Mutational analysis of a minibinder against DNA-binding protein HU

Target, HU from Sphingomonadales: MNKQELIATVADSSGLARGDAVKAVDAVFESITAALKKGDEVRLVGFGTFSVSKRKASTGRNPRTGEPMTIKASSQPKFKPGKLLKDSVN

Starting binder, 90 residues: SFAKKMDFLEKLILKLFPPELREDAKSELNIFKAAERLMKSKSVRRSIRKLAKPMIKHMIKIAIAEAKKQGISTKKLKDFYDFVDNFDFN

Predicted starting complex, target first:
């Protein structure tokens, strides 16, 4: 399922015109993105939690050569599935 | 306003939902409030408001299912579902 198919499903189930469903779905994704950029979590009932995981820069060793190497800082968006969602696919 | 109506429904959720679902439901309502405020177009804002009813009804169905699993009464949640079905989000 791609984004266009998702929007079509939302339009059909909600009774919205296709163009209105596009705008509403886009606004929801923009709102989730904005929340994550602020460092907030997004929790969705029966579905799961979007969050951002941060890794600090550090120093490690190359496992092949033993030479020192730098591990760069990064931020990773992540999704933790809720129990209900996990149960529904099993 | 839409924000005030969502705040009112949040109070009912915090009273009626199983405790483990309350923060997820609150977060989900906040995403819809934020999405509606983010948009400049009256048409898009109205489309977001039209999605609020099916979204909240879906959350109540999840809460009913969770209450059944815990062996607790679903009567107030079913009454809440019927209330939301007739609620004016506009």
């Amino acid at each position: 399922m791609n984004k266009q198919e998702l929007i079509a499903t939302v339009a059909d189930s909600s009774g919205l015109a296709r163009g209105d469903a596009v705008k509403a779905v886009d606004a929801v994704f923009e709102s989730i993105t904005a929340a994550l950029k602020k460092g907030d979590e997004v929790r969705l009932v029966g579905f799961g939690t979007f969050s951002v995981s941060k890794r600090k820069a550090s120093t490690g060793r190359n496992p092949r050569t033993g030479e020192p190497m730098t591990i760069k800082a990064s931020s990773q968006p992540k999704f933790k599935p809720g129990k209900l969602l996990k149960d529904s696919v099993n | 306003s839409f924000a005030k109506k969502m705040d009112f429904l949040e109070k009912l959720i915090l009273k009626l939902f199983p405790p483990e679902l309350r923060e997820d439901a609150k977060s989900e309502l906040n995403i819809f409030k934020a999405a509606e405020r983010l948009m400049k177009s009256k048409s898009v804002r109205r489309s977001i408001r039209k999605l609020a009813k099916p979204m909240i009804k879906h959350m109540i169905k999840i809460a009913i299912a969770e209450a059944k699993k815990q062996g607790i009464s679903t009567k107030k949640l079913k009454d809440f579902y019927d209330f939301v079905d007739n609620f004016d989000f506009n």

The site ran from target S14, G15 and L16 along a helix bearing D20, K23, A24, A27, S31 and A34, to a strand and loop carrying V42, R43, L44 and V45. All structures and binding effects were predicted by computation, and none was measured. Each step was compared with the parent, the best design up to that point. Residues below belong to the binder unless marked as the target's.

Step 1 put S27→Y and I31→F into helix 2 and I62→E into helix 3 of the starting design, which had no reliable placement on the target and hence no assignable contacts. Predicted affinity fell. The variant could not be placed either, leaving the cause open.

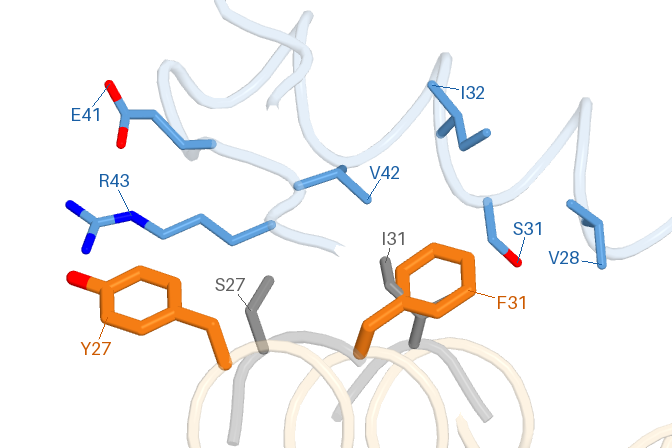
I31→F and S27→Y are shown near target S31, I32 and R43, with old side chains gray, new ones orange and target residues blue. The close-ups each come from a single predicted structure, whose polar contacts are dashed; the text counts only contacts that most of the models share.

Step 2 combined E23→K and A34→G in helix 2 with L51→G in helix 3. These rendered the binder less potent in the prediction. No binding mode emerged, but the glycines may have destabilized their helices.

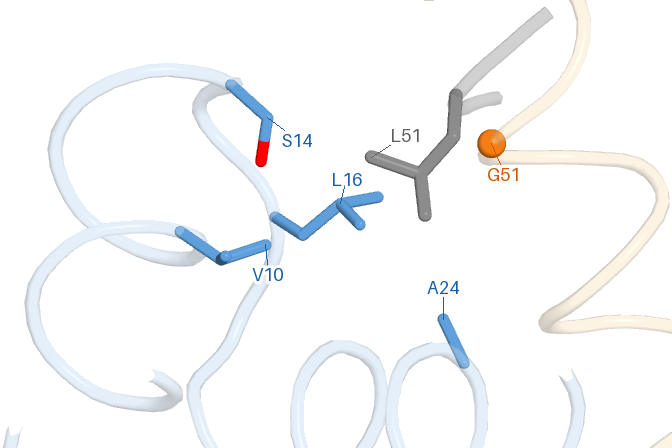
L51→G is shown with target V10, S14, L16 and A24.

Step 3 tested the charge reversal E23→K alone. As a result, computed affinity dropped. There were no dependable contacts to explain why.

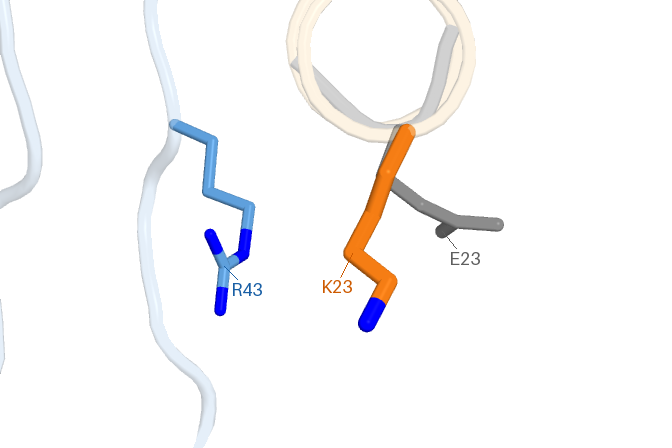
E23→K is shown beside target R43.

Step 4 made A25→Q and S27→A in helix 2. The binder bearing them was predicted to engage the target less tightly than the parent. Its position remained uncertain, and neither mutation could be singled out.

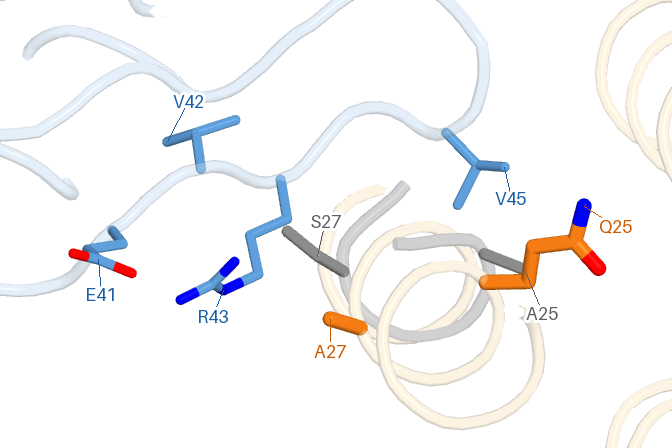
S27→A and A25→Q are shown with target E41, V42, R43 and V45.

Step 5 introduced A34→S and L38→R in helix 2, which tended to leave modelled binding alone. The more polar pair produced no defined interface, and the starting design remained the parent.

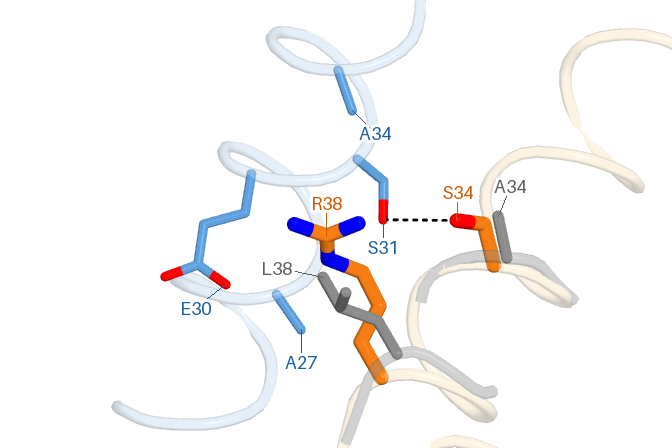
L38→R and A34→S are shown with target E30, S31 and A34.

Step 6 shortened a helix 3 side chain through I48→V. The variant's predicted affinity came out ahead, and it became the parent. The binder now had a defined position, with V48 grazing target A24 and A27. Removing one carbon probably let helix 3 settle against this flat alanine patch.

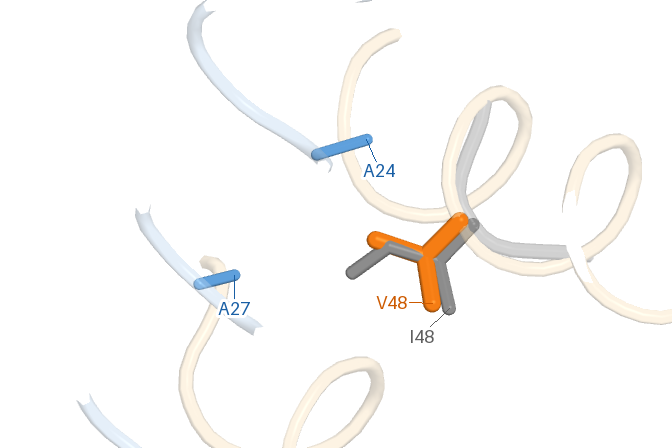
I48→V is shown opposite target A24 and A27.

Step 7 made A35→V in helix 2, where alanine rested on target A27 and its backbone hydrogen-bonded to target S31. Predicted affinity fell sharply. The defined interface disappeared, suggesting that a branched side chain did not fit between the helices.

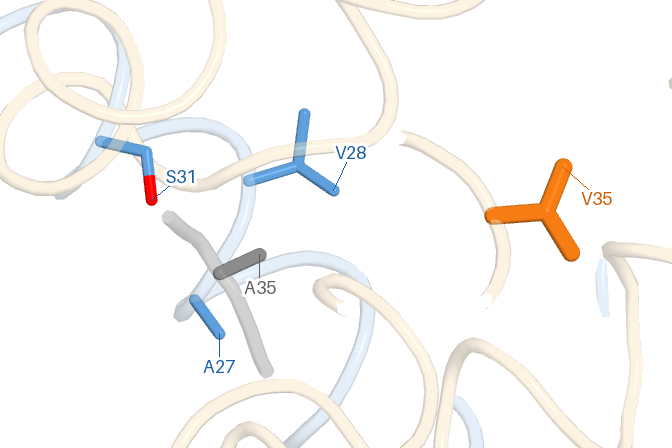
A35→V, overlaid on the parent's pose, is shown with target A27, V28 and S31.

Step 8 paired E23→K with S47→A in helix 3. E23 had brushed target R43, while S47 lay against target D20 and hydrogen-bonded to it. The pair rendered the binder more potent in the model and was kept. A47 contacted target D20 and A24, and K23 leaned on target R43 despite their like charges. Alanine's helix preference and added nonpolar contact may have outweighed the lost hydrogen bond, although S47→A was never tested alone.

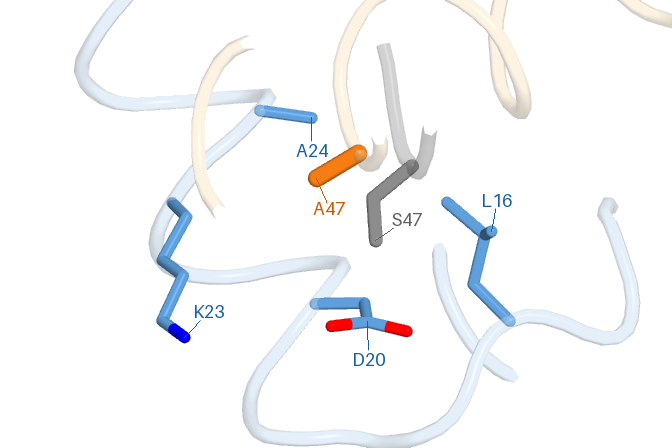
S47→A is shown with target D20, K23 and A24.

Step 9 made A35→S, at the alanine touching target A27 and S31. As a result, some predicted affinity was lost. Serine kept those contacts and added hydrogen bonds to target S31 and the backbone of target A27. These perhaps failed to repay the cost of burying a hydroxyl. Together with the valine result, this suggested a need for a small, nonpolar residue.

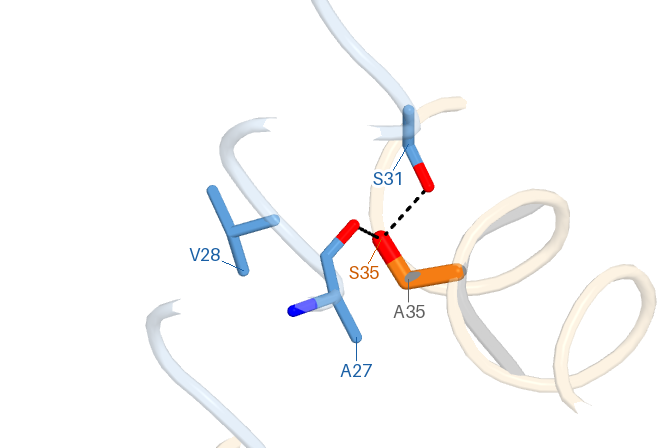
A35→S is shown with target A27, V28 and S31.

Step 10 combined D24→T, I31→R and L51→K. D24 in helix 2 had formed a salt bridge with target R43 and touched target V45, I31 had nestled among target S31, I32 and V42, and L51 had covered target L16 and A24. This binder was predicted to engage far less tightly than the parent. It had no reliable placement, plausibly because the salt bridge was removed while charges entered largely nonpolar patches.

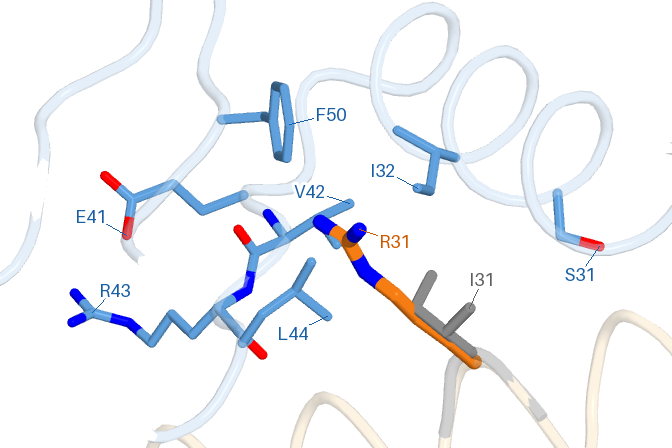
I31→R, overlaid on the parent's pose, is shown with target S31, I32, V42 and L44.

Step 11 introduced A34→E and L38→R, replacing residues that only skimmed target S31 and A34, respectively. The pair improved computed binding and was carried forward. E34 stayed marginal, R38 lay more fully against target A34, and M39 gained contact with target E30. Glutamate and arginine one turn apart may have stabilized helix 2, a pairing unavailable in step 5, though that parent also differed.

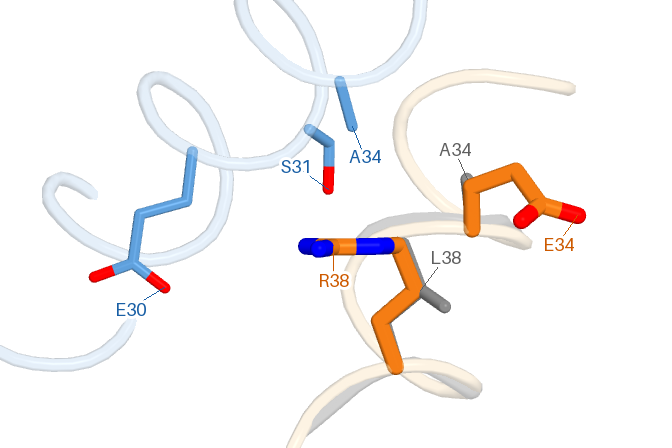
L38→R and A34→E are shown with target E30, S31 and A34.

Step 12 made the reversions R38→L and V48→I. R38 had contacted target A34, and V48 had lightly touched target A24 and A27. Predicted affinity came out far behind the parent's. The binding mode became uncertain, as in every earlier design with I48, which was consistent with crowding there, although losing R38 may have contributed.

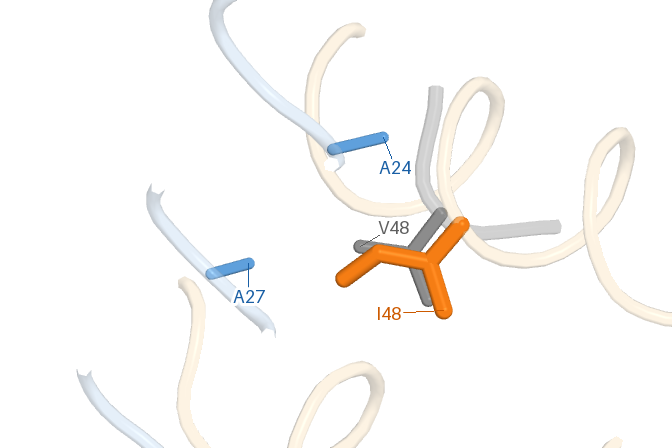
V48→I is shown opposite target A24 and A27.

Step 13 put S43→Y and A47→W into helix 3, where S43 hydrogen-bonded to target K23 and A47 met target D20 and A24. Modelled affinity fell steeply. No dependable interface remained, probably because the aromatic rings were too bulky for such closely apposed helices.

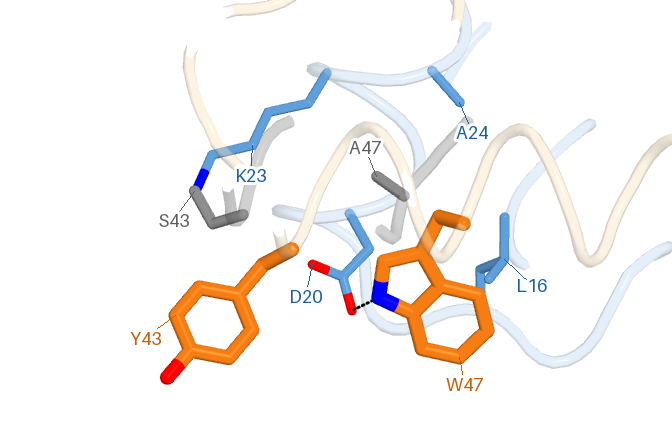
A47→W and S43→Y are shown with target D20, K23 and A24.

Step 14 made A47→P alone, at the same contact with target D20 and A24. It rendered the binder far less potent in the prediction. P47 touched only target D20, while R38, M39 and S43 lost their respective contacts with target A34, E30 and K23. Proline's constrained backbone may have shifted helix 3 and its neighbours.

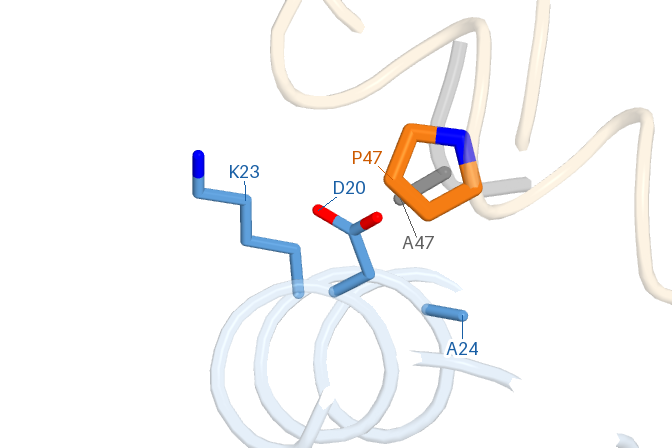
A47→P is shown with target D20, K23 and A24.

Step 15 combined D24→P with K50→N and K69→R in helix 3. D24 had engaged target R43 and V45, K50 had touched target L16 and paired with target D20, and K69 had sat near the like charge of target K83. As a result of these mutations, much predicted affinity was lost. The binder could no longer be placed, possibly because two salt bridges were removed and proline entered helix 2.

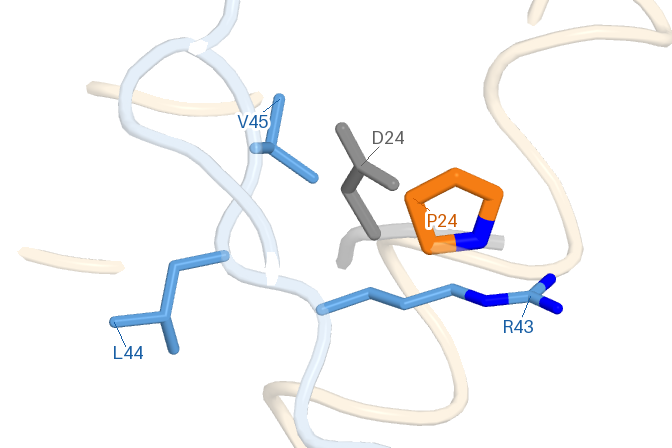
D24→P is shown with target R43, L44 and V45.

Step 16 made L21→F, K23→T and L51→H. L21 in helix 2 had grazed target V45, K23 had rested on target R43, and L51 had met target L16 and A24. The resulting binder was expected to engage far less tightly than the parent. Its contacts were unresolved. Every replacement of L51 had accompanied a loss, suggesting a need for hydrophobic bulk, but none was tested alone.

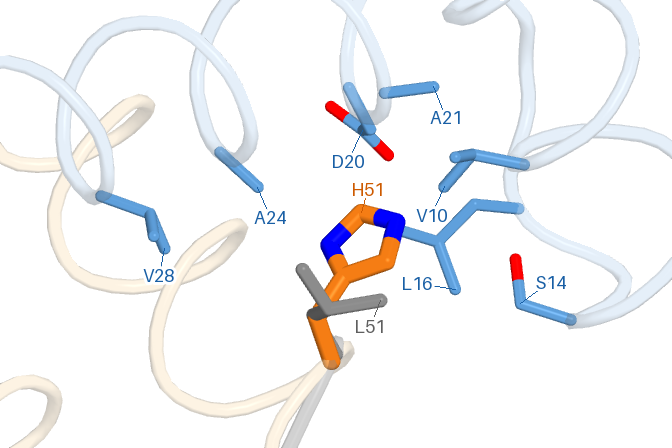
L51→H, overlaid on the parent's pose, is shown with target V10, L16 and A24.

Step 17 combined A47→P, P54→A and K61→R in helix 3. A47 had contacted target D20 and A24, P54 had contacted target S14, and K61 had no consistent partner. The set improved predicted binding and became the parent. P47 touched target D20, while A54 and R61 made no lasting contact. The losses at R38, M39 and S43 recurred, but E34 settled on target S31, V48 settled on target A24, and K50 hydrogen-bonded to the backbone of target G15. Removing the mid-helix proline may have let helix 3 reseat and accommodate one near its start, although K61→R could also have mattered.

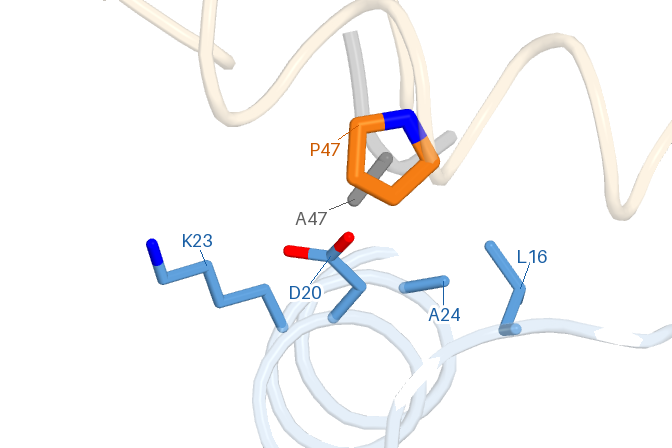
A47→P is shown with target L16, D20, K23 and A24.

Step 18 made M39→S in a loop, with K50→R and I62→T. M39 had lain against target A27, K50 against target G15 and L16, and I62 against target V45. Computed affinity came out ahead, and all three were kept. R50 retained the hydrogen bond to target G15 and contact with target L16, and T62 still met target V45. S39 only brushed target A27, and E34 loosened from target S31. These contacts did not explain the gain.

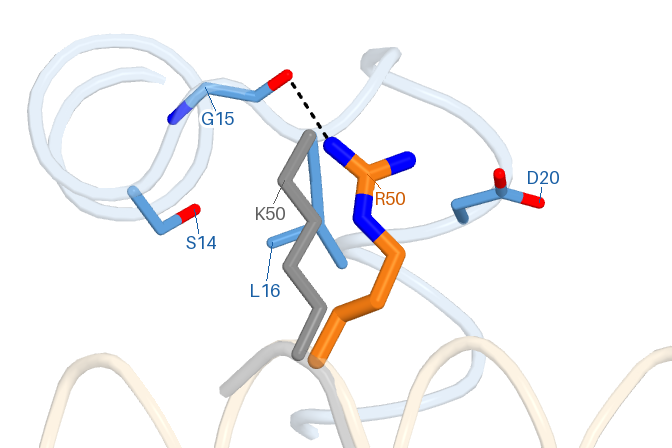
K50→R is shown with target S14, G15, L16 and D20.

Step 19 introduced E34→D and P47→V, where E34 skimmed target S31 and P47 rested on target D20. Predicted affinity fell sharply. No reliable placement remained. Branched valine may have crowded the target helix, and aspartate may have weakened helix 2.

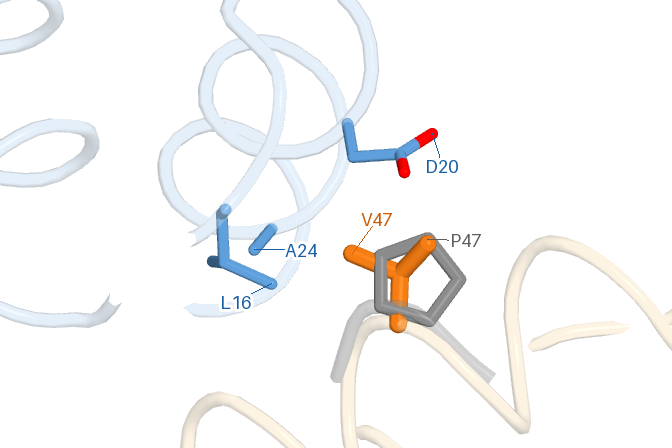
P47→V is shown with target L16, D20 and A24.

The best design came from step 18 and was predicted to bind far better than the start, through a well-defined interface. It carried E23→K, A34→E, L38→R, M39→S, S47→P, I48→V, K50→R, P54→A, K61→R and I62→T.

Final binder: SFAKKMDFLEKLILKLFPPELRKDAKSELNIFKEAERRSKSKSVRRPVRRLAKAMIKHMIRTAIAEAKKQGISTKKLKDFYDFVDNFDFN

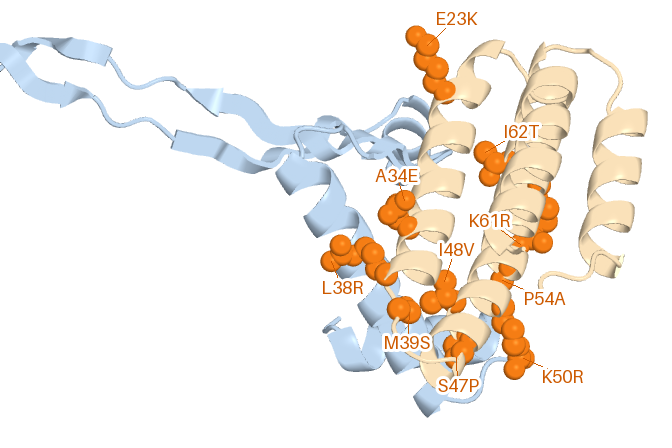
The final complex is shown with the target pale blue, the binder pale orange and side chains that differ from the start as orange spheres.

Overall, the predictions favored two helices lying close against the target. On helix 2, acidic D24 paired with target R43, while S27 and E28 hydrogen-bonded to the target backbone at R43 and V45. Hydrophobic I31 covered target I32 and V42, F32 met target V28, and R38 reached target A34 in the final model. On helix 3, V44 met target K23, the long, basic R50 engaged target G15 and L16, and nonpolar L51 and A54 lay on target A24 and S14, respectively. M59 and T62 both contacted target V45.

Opposite the target helix from D20 to A27, the predictions favored compact side chains: alanine at 35, valine at 48, and alanine or proline at 47, with proline succeeding only alongside P54→A and K61→R. They disfavored added bulk on this face, a hydroxyl at 35, and combinations that removed D24 or put charged or polar residues at 31 and 51.